Designing a nanobody against bacterial glycine cleavage system H protein

This site on bacterial glycine cleavage system H protein posed an awkward chemical problem. It was rich in aspartates and glutamates, which are costly to pull out of water, yet it also held aromatic, nonpolar and basic residues, and a nanobody had to accommodate them all with a few loops.

Target sequence: MEYEGYVFPDDLKYEKNHFWAKMEGDLVVTGATEFISKQAGEITFVDLPEEGDDASQGKPYGSIESGKWVGRIYAVVSGEIVEVNSLLEDEPEKMNESPYGEAWICKIRPSNLEEEMKALMDPNDAFKDFIKEEIRKIEEQKK

Starting nanobody: QVQLVESGGGLVQPGRSLRLSCAASGYPGTPLQMAWYRQAPGKQRELVASIRISGRTRYADSVKGRFTISRDNGKNTVYLQMNSLKPEDTAVYYCNVGFGEYWGQGTQVTVSS

All structures and effects here were computed rather than measured, with each outcome resting on a prediction model's assessment of the interface. Numbering is sequential along each chain and follows no antibody scheme.

In the starting model, the binder's CDR2 faced the acidic residues, while Leu32 in CDR1 and Phe99 in CDR3 both touched target Tyr61. Each candidate was made from and compared with the reference, meaning the best design up to that point.

With Phe99Leu in CDR3, the binder was predicted to grip the target far worse. The phenylalanine had rested on target Pro60, Tyr61, Gly62 and Arg72, whereas the leucine variant could not be placed with confidence. This patch probably needed a broad, flat ring, which a branched aliphatic side chain could not imitate.

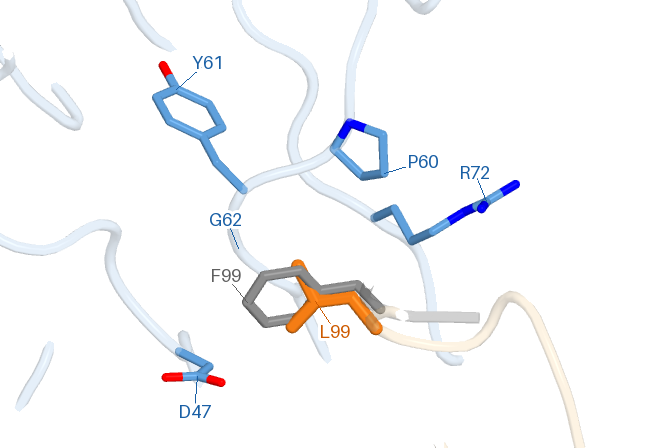
Binder Phe99Leu near target Pro60, Tyr61 and Arg72, with the old side chain gray, the new one orange and target residues blue. Dashes in these pictures mark polar contacts in a single prediction; only those that persist from model to model count as bonds in the text.

In the Arg58Asp variant, the binder's modelled hold was much weaker. This CDR2 arginine had lain against target Phe45 and formed a salt bridge with Glu65. No reliable arrangement emerged with aspartate, plausibly because reversing the charge turned attraction into repulsion.

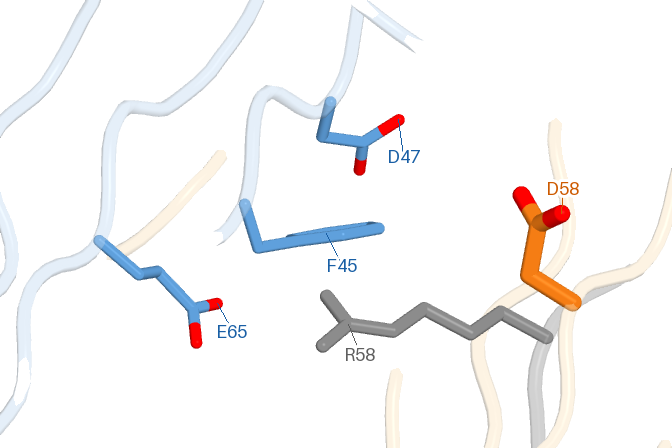
Binder Arg58Asp beside target Phe45, Asp47 and Glu65.

In the Ser54Phe variant, the predicted association was far weaker than in the reference. The CDR2 serine had hydrogen bonded to target Glu50, and its replacement left the binding geometry uncertain. Phenylalanine had no hydroxyl to offer and may have been too bulky for this polar spot.

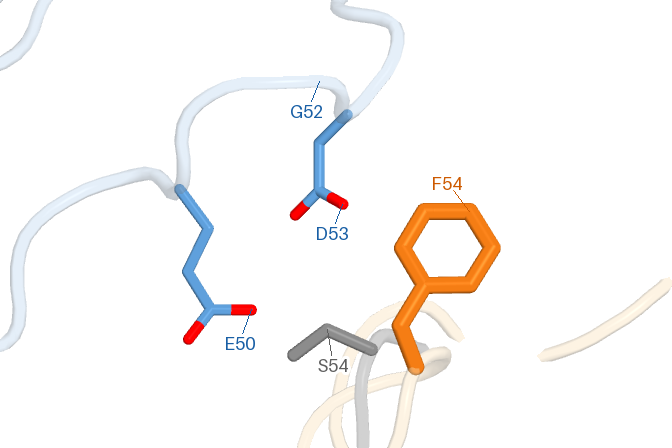
Binder Ser54Phe near target Glu50, Gly52 and Asp53.

With Arg56Lys in CDR2 and Phe99Asn in CDR3, the candidate was expected to grip far worse. Binder Arg56 had bridged to target Glu50 and Glu89, and Phe99 had covered the patch around target Tyr61. The new complex was too uncertain to interpret. Losing either the forked guanidinium group or the ring could have hurt, and their effects could not be separated.

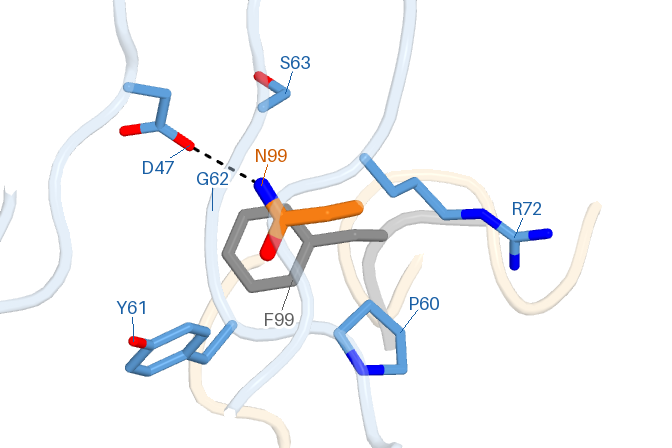
Binder Phe99Asn with target Pro60, Tyr61, Gly62 and Arg72.

Leu32Pro greatly weakened the computed hold. The CDR1 leucine had nestled against target Asp53 and Tyr61, but the proline variant found no convincing placement. Proline reaches less far and restricts the backbone, so it may have disturbed both packing and loop shape.

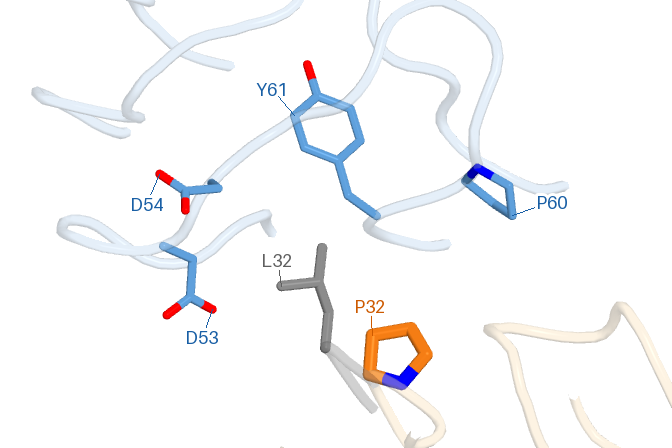
Binder Leu32Pro near target Asp53, Asp54 and Tyr61.

In the Gly100Tyr variant, predicted binding was weaker than in the reference. The CDR3 glycine had only grazed target Arg72, while tyrosine lay against target Ser63 and Val70 and hydrogen bonded to Glu65. These added contacts did not explain the decline, though the loop may have relied on glycine's flexibility.

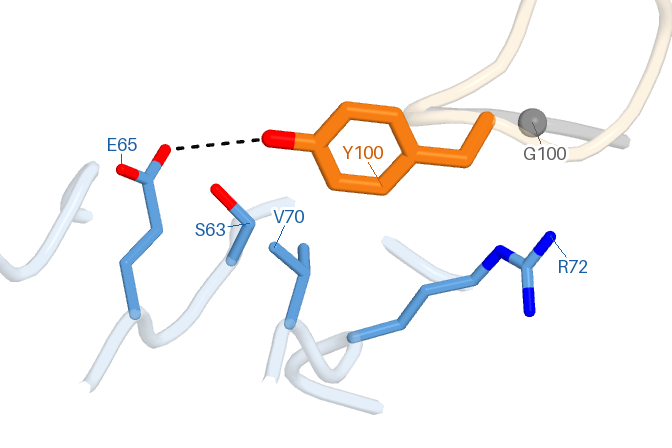
Binder Gly100Tyr among target Ser63, Glu65, Val70 and Arg72.

With Arg58Glu and Gly100Tyr together, the modelled grip was far worse. Binder Arg58 had engaged target Phe45 and Glu65, and Gly100 had brushed target Arg72, but no dependable contacts could now be assigned. Since the tyrosine alone had cost less, the extra damage suggested that an acid at position 58 was again unwelcome.

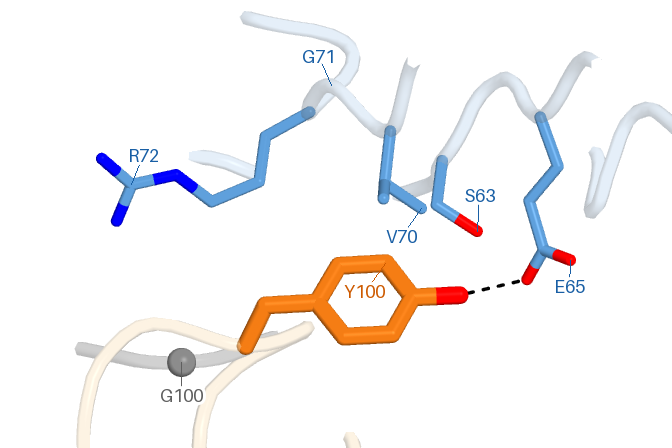
Binder Gly100Tyr in the double mutant, near target Ser63, Glu65 and Val70.

In the Glu101Asp variant, the binder's predicted hold was stronger, and this candidate replaced the starting design as the reference. The CDR3 acid switched its salt bridge from target Lys59 to Arg72. Elsewhere, binder Gln33 gained a hydrogen bond to target Asp47, and binder Arg52 gained one to the backbone of target Tyr61. Keeping the charge on a side chain one methylene shorter apparently let several loops settle more favorably.

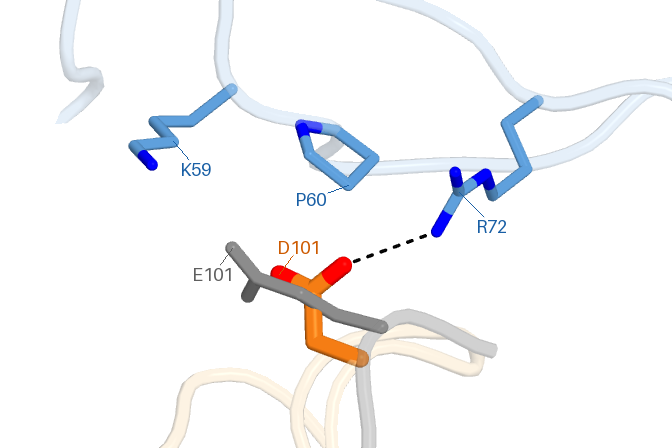
Binder Glu101Asp with target Lys59, Pro60 and Arg72.

Arg56Gly made the computed association far weaker than in the new reference. The arginine had paired with target Glu50 and Glu89, and without it the binder had no well-defined position. Glycine offered those acids no countercharge and may also have loosened CDR2.

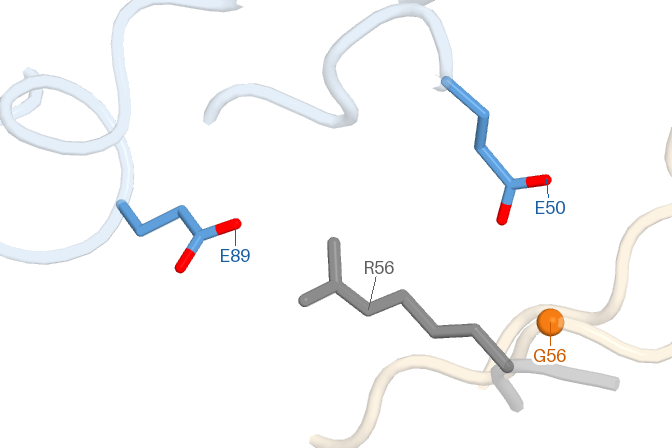
Binder Arg56Gly beside target Glu50 and Glu89.

With Gly98Val in CDR3, the binder was predicted to grip much worse. Glycine had made only glancing contact with target Pro60 and Arg72, so lost contacts hardly explained why the variant could not be reliably placed. Valine's branching close to the backbone might have distorted the loop.

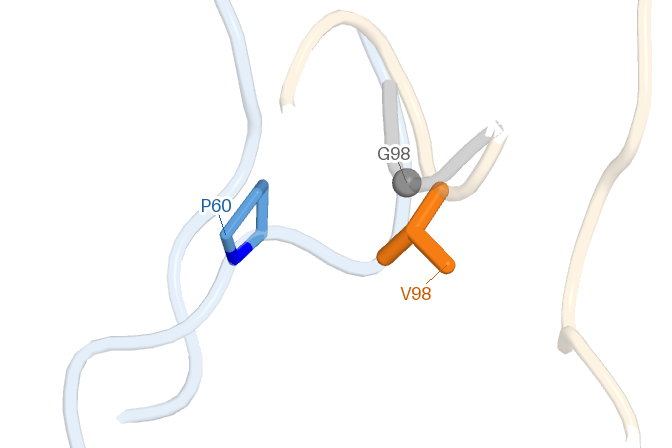
Binder Gly98Val, overlaid on the reference pose, near target Pro60.

In the Phe99Trp variant, the modelled hold was stronger, and the mutation joined Asp101 in the reference. Tryptophan kept the packing against target Pro60, Tyr61 and Gly62, along with the hydrogen bond from its own backbone to target Arg72. It also leaned on Arg72 and hydrogen bonded to target Asp47. Binder Asp101 gained contact with target Pro60, while binder Gln33 and Arg52 lost hydrogen bonds to target Asp47 and its backbone, respectively. The larger ring probably covered the patch more fully.

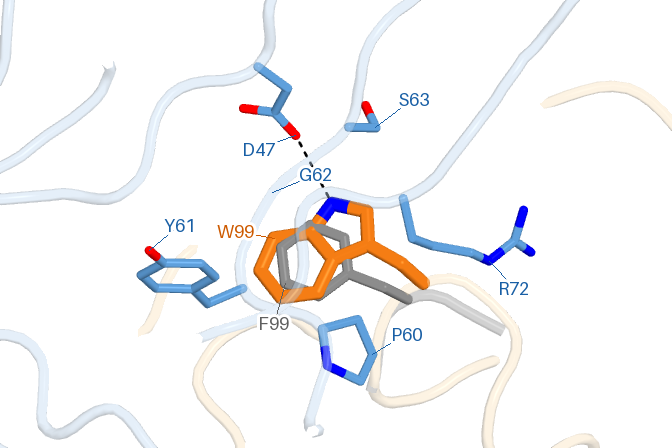
Binder Phe99Trp with target Asp47, Pro60, Tyr61 and Arg72.

With Ile53Arg in CDR2 and Gly98Asp in CDR3, predicted binding was stronger than in the reference, and both mutations were carried forward. Isoleucine had scarcely reached target Asp53, whereas arginine formed a salt bridge with it. Binder position 98 still only skimmed target Pro60. The hydrogen bond to target Asp47 passed from binder Trp99 back to Gln33, and binder Asp101 lost its packing against target Pro60. The new salt bridge was an attractive explanation, but neither mutation was tested alone.

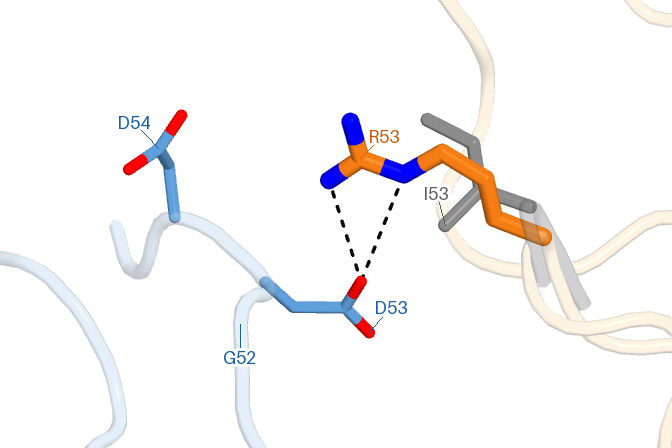
Binder Ile53Arg near target Gly52, Asp53 and Asp54.

With Leu32Ser, the binder was expected to grip worse. Serine traded leucine's packing against target Asp53 and Tyr61 for a hydrogen bond to Asp53, and binder Gln33 lost its bond to target Asp47. The polar contact seemingly could not repay the loss of nonpolar surface.

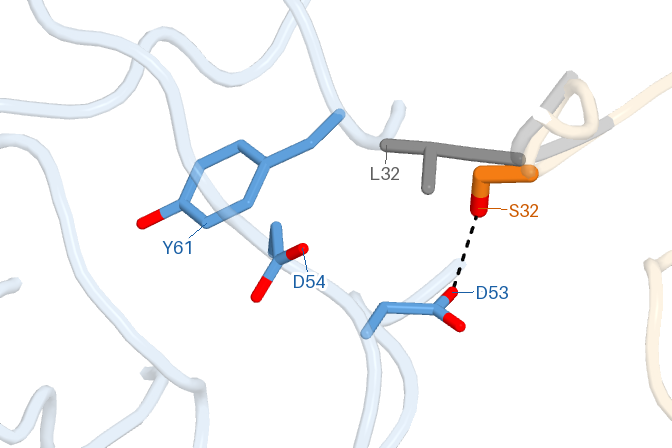
Binder Leu32Ser beside target Asp53, Asp54 and Tyr61.

In the variant combining Asp98Lys and Gly100Pro, the computed hold was far weaker. These CDR3 positions had lightly touched target Pro60 and Arg72, respectively, and neither new residue kept a consistent contact. Between them, binder Trp99 lost both its packing and its backbone hydrogen bond with target Arg72, although binder Arg52 regained a bond to the backbone of target Asp47. Either mutation, or both, may have reshaped the loop.

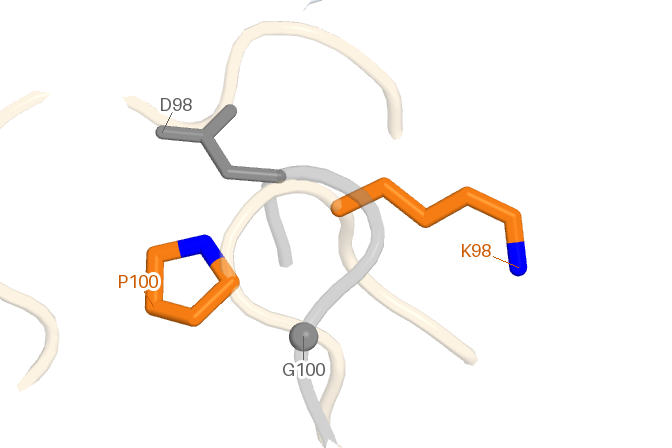
Binder Asp98Lys and Gly100Pro, with no target residue near enough to be drawn.

With Leu32Phe and Asp101Ser, the predicted association was much weaker than in the reference. Phenylalanine kept contact with target Asp53 but exchanged Tyr61 for Asp54, and serine reduced the salt bridge with target Arg72 to a hydrogen bond. Binder Trp99 lost target Pro60 and its backbone bond to Arg72, while taking over the bond to target Asp47 from binder Gln33. Added contacts from binder Arg53 to target Asp53 and from the binder's Ser54 backbone to target Glu50 evidently did not compensate. The loss could not be assigned to either mutation alone.

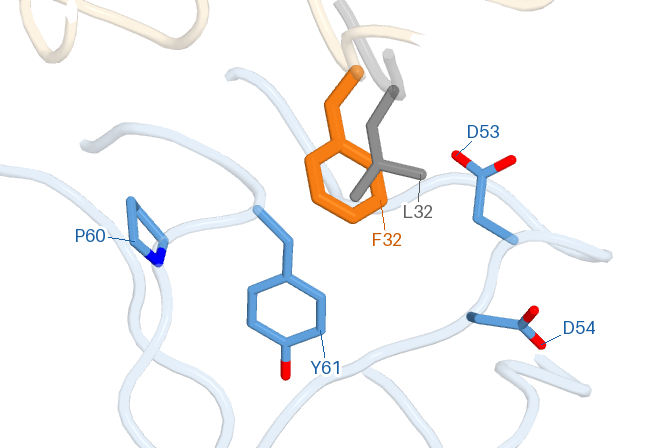
Binder Leu32Phe near target Asp53, Asp54, Pro60 and Tyr61.

The best design overall carried Ile53Arg, Gly98Asp, Phe99Trp and Glu101Asp. Its interface was modelled confidently, and it was predicted to bind far better than the start.

Final nanobody: QVQLVESGGGLVQPGRSLRLSCAASGYPGTPLQMAWYRQAPGKQRELVASIRRSGRTRYADSVKGRFTISRDNGKNTVYLQMNSLKPEDTAVYYCNVDWGDYWGQGTQVTVSS

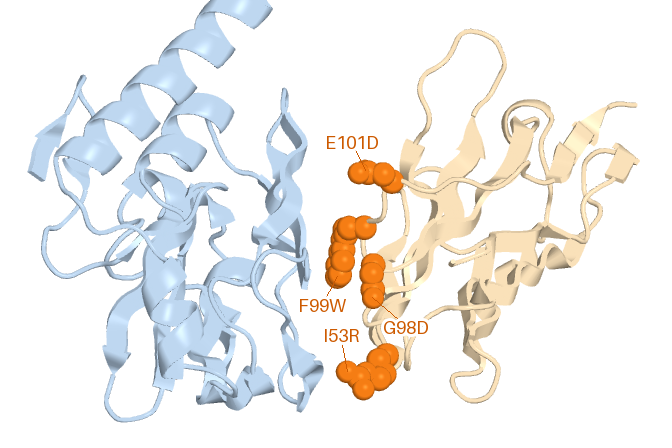
The whole final complex, with the target pale blue, the binder pale orange and side chains that differ from the start as orange spheres.

Taken together, the predictions favored a positively charged CDR2 facing the target's acids. Binder Arg52 paired with target Asp47 and Asp53, Arg56 with target Glu89, and Arg58 with target Glu65, while the small, polar Ser54 bonded to target Glu50. Binder Arg53 fitted this pattern, though its benefit was seen only alongside Asp98. Elsewhere on the binder, they favored leucine at 32 against target Tyr61, a hydrogen-bonding glutamine at 33, a large aromatic at 99 over target Pro60 to Gly62, and a short acid at 101 for target Arg72.

They argued against an acid at binder position 58, removing the side chain at 56, a bulky ring at 54, proline or serine at 32, and giving up the ring at 99. Around that ring, they favored keeping Gly100 and avoiding valine at 98, even though those positions hardly touched the target.